The target was a lactococcin 972 family bacteriocin from Enterococcus faecium.

Target sequence: MEICCWRRDFNCGVNGFKVYANYYHARAKHSATAKNGRGGQVRSVQKAGVRAYATCNATLTGNTGWWNVY

Starting antibody Fv, with each chain numbered sequentially: VH: EVQLVESGGGLVQPGGSLRLSCAASGYTSGNYWMNWVRQAPGKGLEWVGDINHEYGTTNYNQNFKDRFTISRDKSKNTAYLQMNSLRAEDTAVYYCARESTIIINDPYDYYWGQGTLVTVSS VL: DIQMTQSPSSLSASVGDRVTITCRASESVSANGESFLNWFQQKPGKAPKLLIYSASNLQSGVPSRFSGSGSGTDFTLTISSLQPEDFATYYCHQDFSNEDAFGQGTKVEIK

Computed backbone of the complex, before any changes:
């Protein structure tokens, strides 16, 4: 995992074959994004109170994840 | 491919109750929102509420929160709309609609069932 | 909750006309470069169909004559050259807040 910013209720990493990112926010619409090193990218957007989960296929390098609050 | 079938509509007297079902089939992830939307004859769309299928979290249009309850049964891939204390103005076609949570590099979708008619009349 | 107001409520147009429908939200439905605004088409006796999501993204299978634009509180659906199958009612929809809302609809009729 090249970049995984620390944040309360945010998790990201690589679990063998997948980049994962997940994020929870109790009061706001929010998202989690997973991206690999070959342009594969998934963003999951959720309403307040539901954890957002995003995964995509991992690559050897360039795997990253981030969150957003709206 | 996802398919949605609403059922449970019909004729009911004012003050009565009715439970609608929305059965989903086809390939789906478990983390989606099932929406209930209604449309009175000749009128526009009115959002009733939703439920997250995976976690059971619900949201409601404030106008219905004290009379309507949304639930789901994960084992049956089915969402429910329980309607109580029905009034003539609740007469409408009730749709369920499956909303995906993905908005980048995967298809976003908001897929509707065919609707089921509820008529509230003396 | 966020109120959605469409304009006009109805219009008459001929095949080939350019049609513009506007949608105004009572408060912003956009944040961090994303707009939580969708457009639906509904033909009589049928369920609605998603045309545009996130203000400007055309859903798969929707003709390219449909387009969406806008941000914040003001949004537009445009049909560049109206076809016979486009006579329908169009709804904007926000899912920014936890309580979704639809506009009142715009009926597009044949002249």
């Amino acid at each position: 995992m090249e970049i995984c910013c620390w944040r309360r209720d945010f998790n990201c990493g690589v679990n063998g074959f997948k980049v994962y990112a997940n994020y929870y926010h109790a009061r706001a619409k929010h998202s989690a994004t997973a991206k690999n090193g070959r342009g594969g990218q998934v963003r999951s957007v959720q309403k307040a109170g539901v954890r957002a989960y995003a995964t995509c296929n991992a690559t050897l390098t360039g795997n990253t994840g981030w969150w957003n609050v709206y | 491919e996802v398919q949605l079938v609403e059922s449970g509509g019909g004729l009911v007297q004012p003050g009565g109750s009715l439970r609608l079902s929305c059965a989903a089939s086809g390939y789906t992830s478990g983390n989606y929102w099932m929406n209930w939307v209604r449309q009175a004859p000749g009128k526009g769309l009115e959002w009733v509420g939703d439920i997250n299928h995976e976690y059971g979290t619900t949201n409601y249009n404030q106008n219905f929160k004290d009379r309507f309850t949304i639930s789901r049964d994960k084992s049956k891939n089915t969402a429910y709309l329980q309607m109580n204390s029905l009034r003539a103005e609740d007469t409408a076609v009730y749709y369920c609609a499956r909303e995906s949570t993905i908005i980048i590099n995967d298809p976003y979708d908001y897929y509707w069932g065919q609707g089921t008619l509820v008529t509230v009349s003396s | 909750d966020i109120q959605m107001t469409q304009s006009p409520s109805s219009l008459s147009a001929s095949v080939g006309d350019r049609v513009t429908i506007t949608c105004r939200a009572s408060e912003s439905v956009s944040a961090n470069g994303e707009s939580f605004l969708n457009w639906f088409q509904q033909k009589p006796g049928k369920a609605p169909k998603l045309l545009i999501y996130s203000a400007s993204n055309l859903q798969s299978g929707v003709p390219s004559r449909f387009s969406g634009s806008g941000s914040g509180t003001d949004f537009t659906l445009t049909i560049s050259s109206l076809q016979p199958e486009d006579f329908a009612t169009y709804y904007c929809h926000q899912d920014f807040s936890n309580e979704d809302a639809f506009g009142q609809g715009t009926k597009v009729e044949i002249k």

All structures and binding effects described here were computed, not measured.

The first design, VL D100E in CDR-L3, was favored by the calculation. Asp100 had formed a salt bridge with Lys47, in a target loop. Glu100 kept the bridge and also packed against the lysine, while VL Asn98 gained a hydrogen bond to the backbone of target Ala48. The extra methylene probably let the acid lie alongside Lys47 while still reaching its charge. This became the working design.

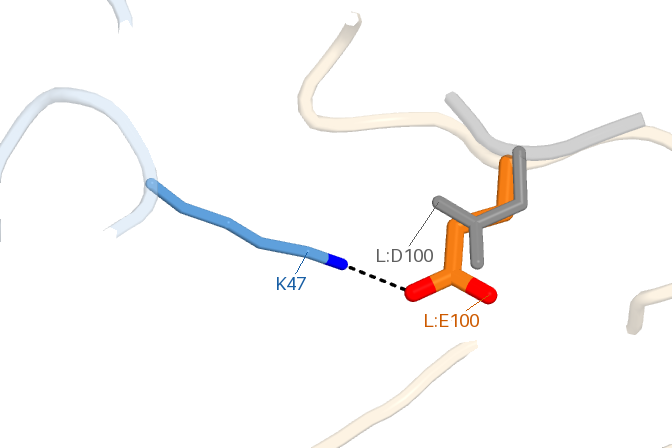
VL D100E beside target Lys47, with the old side chain in gray, the new one in orange and target residues in blue. Throughout, dashed lines are the polar contacts of just the one model drawn; the text counts only contacts that most of the models share.

The calculation disfavored VH D50V in CDR-H2. Asp50 had made a second salt bridge to target Lys47, whereas valine could only pack against it. VH Glu99 picked up a bridge to the lysine, but VL Asn98 lost its contacts there and VH Tyr55 left target Tyr53. A nonpolar group seemed a poor substitute for this acid, and the swap was dropped.

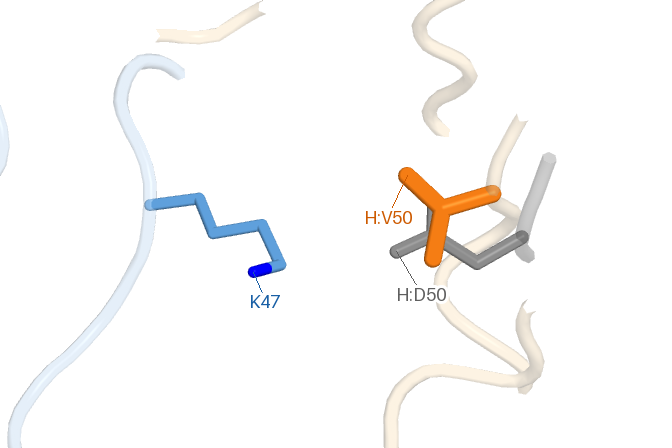
VH D50V beside target Lys47.

Together, VL A31Y and F96N were strongly disfavored. Both original residues had packed on Tyr70, at the target's C terminus. Tyr31 still did so from CDR-L1, but Asn96 in CDR-L3 only grazed Tyr70 and Lys29, and VL Asn32 lost its packing on Tyr70. Removing an aromatic partner may have loosened this cluster, although crowding by the new tyrosine could also have contributed. Neither swap was kept.

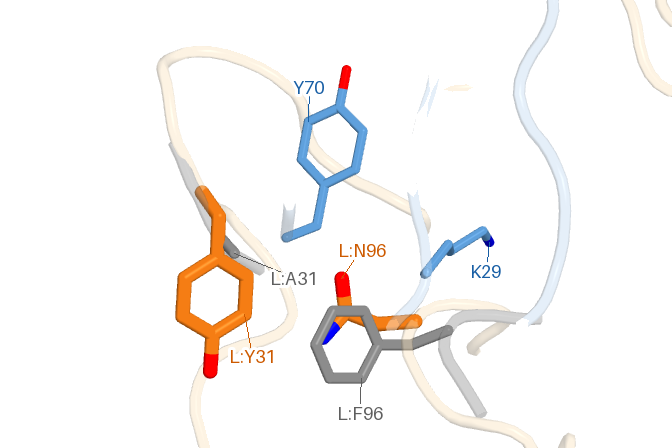
VL A31Y and F96N with target Lys29 and Tyr70.

VH W33V, in CDR-H1, left the prediction about the same. Trp33 had hydrogen-bonded to target Gln46 and packed on Lys47 and Val50, while the much smaller valine made no steady contact. VH Asn52 took up a hydrogen bond to Gln46, and VL Asp95 gained a salt bridge to target Lys29, which may have offset the loss. The working design retained tryptophan.

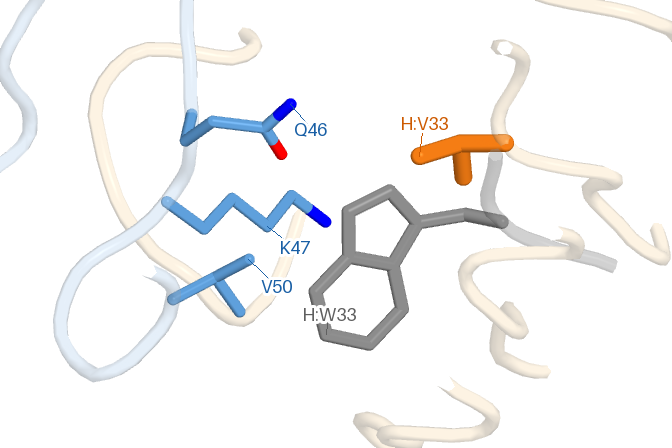
VH W33V with target Gln46, Lys47 and Val50.

The calculation was likewise indifferent to VL D95E in CDR-L3. Glutamate preserved the backbone hydrogen bond to target Lys29 and added a salt bridge to it. An exposed ion pair often gains little over the same charges in water, which may explain why lengthening this acid brought no benefit. Asp95 stayed.

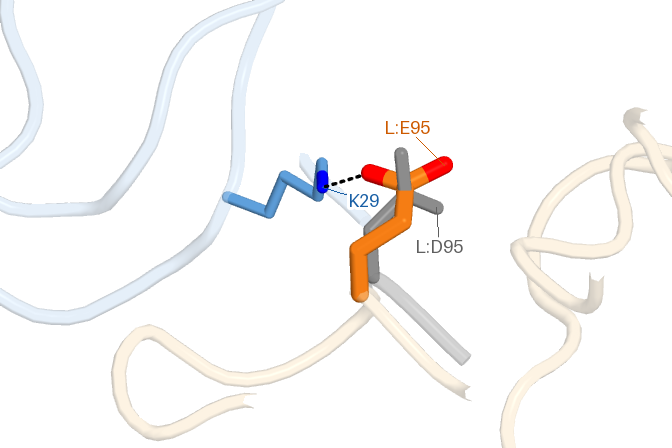
VL D95E beside target Lys29.

VL N98Y was disfavored. From CDR-L3, Asn98 had packed on target Lys47 and hydrogen-bonded to the backbone of Ala48. Tyrosine lost both contacts, keeping only the bond from its own backbone to Lys47, and VL Glu100 stopped packing on the lysine. The ring apparently could not fit this loop as the compact amide had, so it was not adopted.

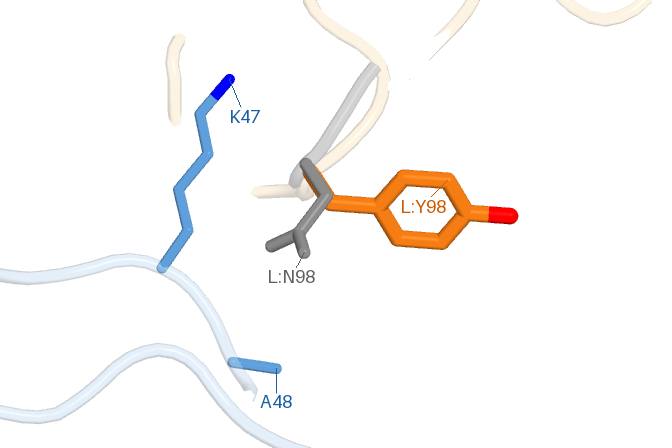
VL N98Y with target Lys47 and Ala48.

Placing VH I104W in CDR-H3 made no clear difference to the calculation. Ile104 had rested on Gln41 and Arg43 of a target strand, and tryptophan lay over Gly40, Gln41 and Val42 instead. The larger side chain seemed merely to exchange one patch of surface for another, and isoleucine remained.

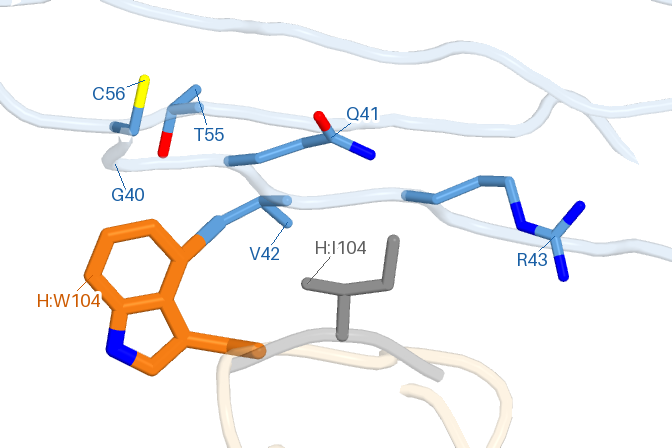
VH I104W with target Gly40, Gln41, Val42 and Arg43.

The calculation favored VH N31D in CDR-H1. Both asparagine and aspartate hydrogen-bonded to target Gln46, so the local contacts did not explain the gain. A charged acceptor may have made a better bond, or suited a target face rich in lysine and arginine. The VL Asp95 salt bridge to target Lys29 also appeared, but it had done so in designs that were no better. Asp31 joined Glu100 in the working design.

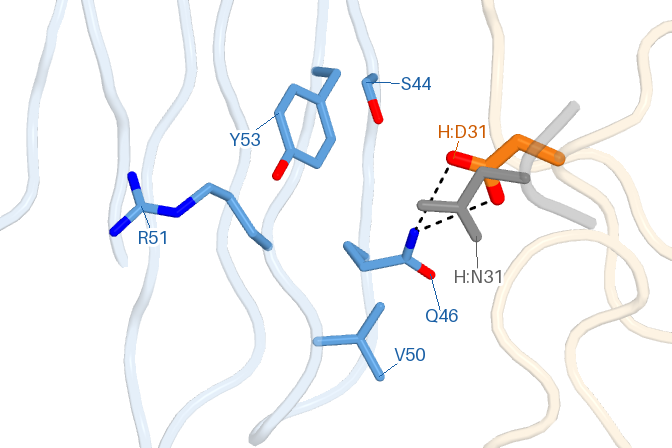
VH N31D with target Ser44, Gln46, Val50, Arg51 and Tyr53.

A design combining VL A31D and F36V, both in CDR-L1, was heavily disfavored. Ala31 had packed on target Tyr70, and Phe36 on both Tyr70 and Lys29. The new complex could not be modelled with confidence, so its contacts were unknown. Losing the phenyl ring or placing a charge beside Tyr70 could each have been costly. Both swaps were discarded.

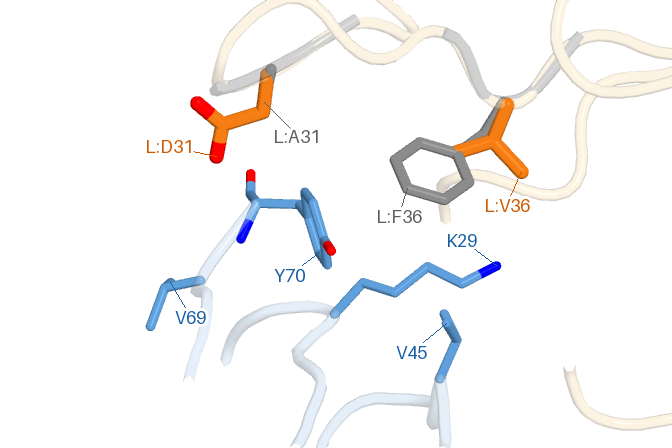
VL F36V and A31D, laid onto the earlier design's pose, with target Lys29, Val45, Val69 and Tyr70.

With VL D95G, the computed result hardly moved. Glycine gave up the salt bridge to target Lys29 but kept the backbone hydrogen bond. Since aspartate, glutamate and glycine all performed similarly, the side chain here appeared to matter little. The working design was unchanged.

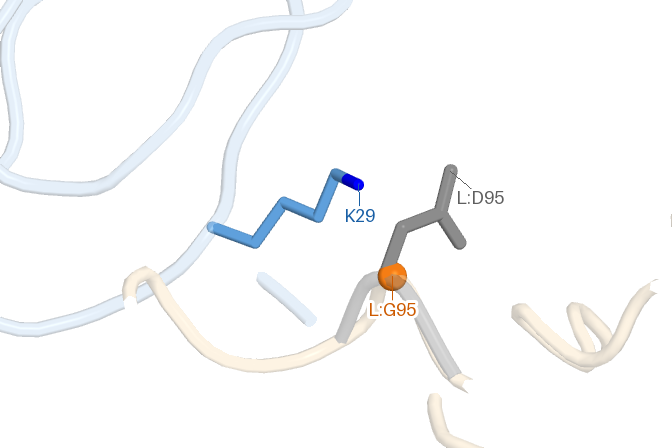
VL D95G beside target Lys29.

The pairing of VH T57V with VL N98G was disfavored by the calculation. In CDR-H2, Val57 packed on target Val50 just as threonine had. Gly98 kept its backbone bond to target Lys47 but lost the packing on Lys47 and Ala48 and the hydrogen bond to Ala48. That loss resembled the one in N98Y and was the likelier cause, though neither swap was tested alone. The pair was set aside.

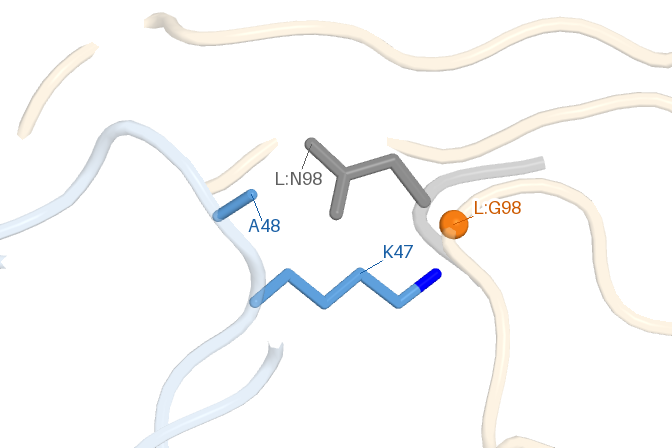
VL N98G with target Lys47 and Ala48.

VH W33D with VH I103H was neither favored nor disfavored. Asp33 gave up the tryptophan's contacts and only brushed target Lys47, while VH Asn52 again bonded to target Gln46. In CDR-H3, His103 maintained the backbone pairing with target Arg43 and added packing on Val45, which Ile103 did not make in the working design. The swaps may have been individually neutral or may have cancelled, and neither was carried forward.

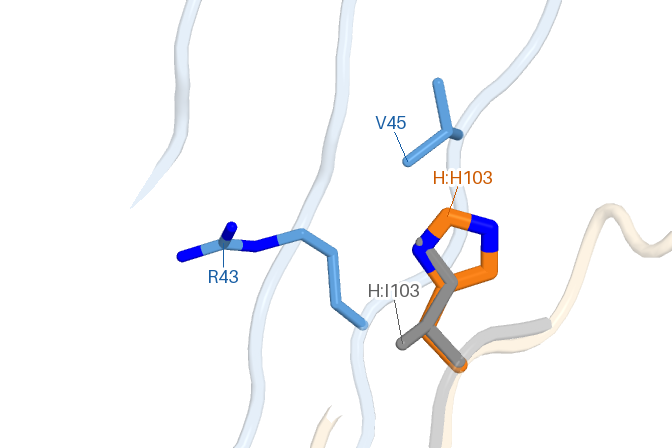
VH I103H with target Arg43 and Val45.

VH W33Y also came out about even. Tyrosine kept the hydrogen bond to target Gln46 and the packing on Lys47, but no longer packed on Gln46 or Val50. As with valine and aspartate at this position, VH Asn52 bonded to Gln46, suggesting that this neighbor could compensate for a smaller side chain. Trp33 was left in place.

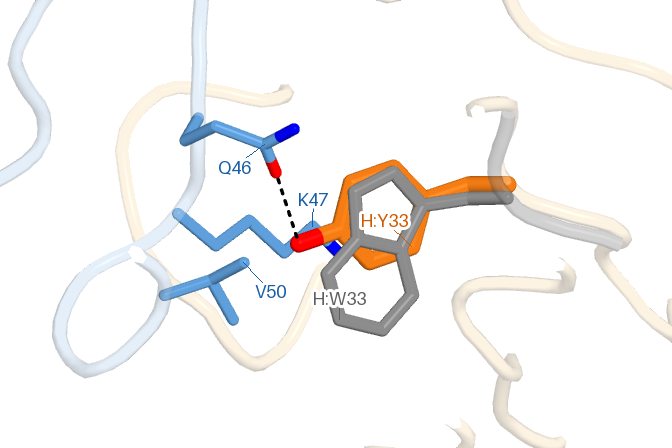
VH W33Y with target Gln46, Lys47 and Val50.

The calculation disfavored VH N59W in CDR-H2. Asn59 had made only marginal contact with target Lys47, whereas tryptophan packed on Lys47 and Ala48 and hydrogen-bonded to the Ala48 backbone. However, VL Asn98 lost its packing on Lys47. The indole may have competed for a loop that was already well contacted, and it was not retained.

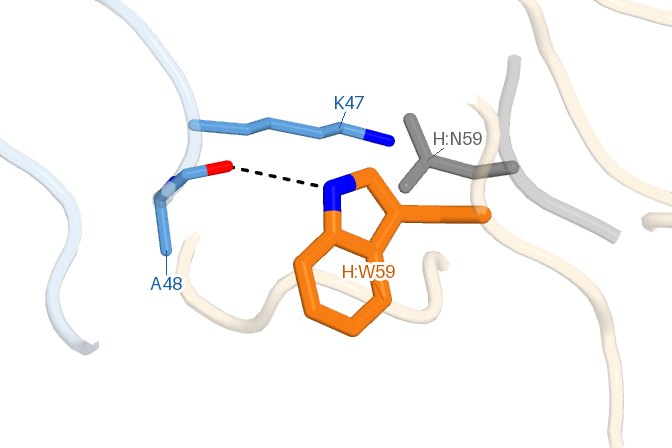
VH N59W with target Lys47 and Ala48.

Combined, VH I103R and VL A31G were favored by the calculation. Arg103 preserved the backbone pairing with target Arg43 and packed on Val45, presumably through its aliphatic stem. Gly31 largely gave up the alanine's contact with target Tyr70, and VL Asn32 lost a hydrogen bond to the backbone of target Val69. His103 had also reached Val45 without a net gain, so the contacts did not fully explain the improvement, and neither swap could be credited alone. Both entered the working design.

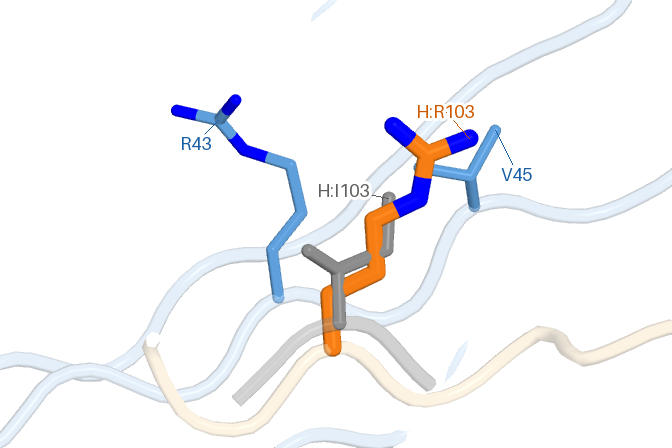
VH I103R with target Arg43 and Val45.

The best design overall thus carried VH N31D and I103R with VL A31G and D100E. The calculation strongly favored it over the starting antibody and modelled its interface with confidence.

Final sequence: VH: EVQLVESGGGLVQPGGSLRLSCAASGYTSGDYWMNWVRQAPGKGLEWVGDINHEYGTTNYNQNFKDRFTISRDKSKNTAYLQMNSLRAEDTAVYYCARESTIRINDPYDYYWGQGTLVTVSS VL: DIQMTQSPSSLSASVGDRVTITCRASESVSGNGESFLNWFQQKPGKAPKLLIYSASNLQSGVPSRFSGSGSGTDFTLTISSLQPEDFATYYCHQDFSNEEAFGQGTKVEIK

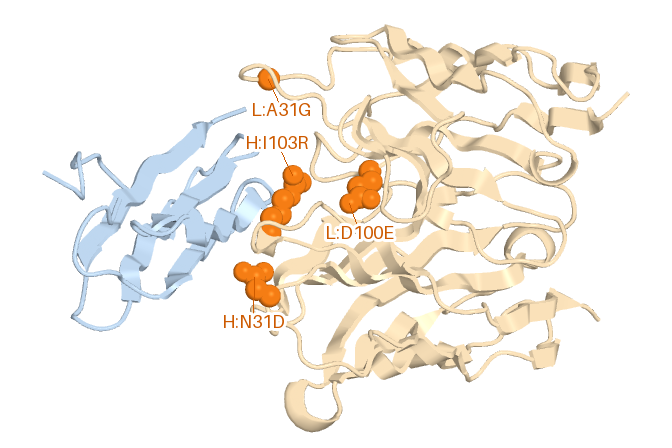
The final complex, with the target in pale blue, the binder in pale orange and side chains that differ from the start as orange spheres.

For this target, the predictions favored a binder that engaged three regions. Around target Lys47 and Ala48, they preferred acids at VH 50 and VL 100, with glutamate at the latter, and a compact asparagine at VL 98. Aspartate at VH 31 suited the adjacent target Gln46. Along the target strand from Gln41 to Val45, VH Thr101, Arg103 and Asn105 paired backbone to backbone, and side chains at VH 103 and 104 had some freedom. At target Tyr70, the preferred designs kept VL Phe36 and Phe96 and a very small residue at VL 31, although these positions were only changed in paired swaps.

VH 33 and VL 95 tolerated varied side chains without a predicted gain. The calculations argued against replacing the VH 50 acid with a nonpolar residue, adding bulky rings at VL 98 or VH 59, or disturbing the aromatic cluster around target Tyr70.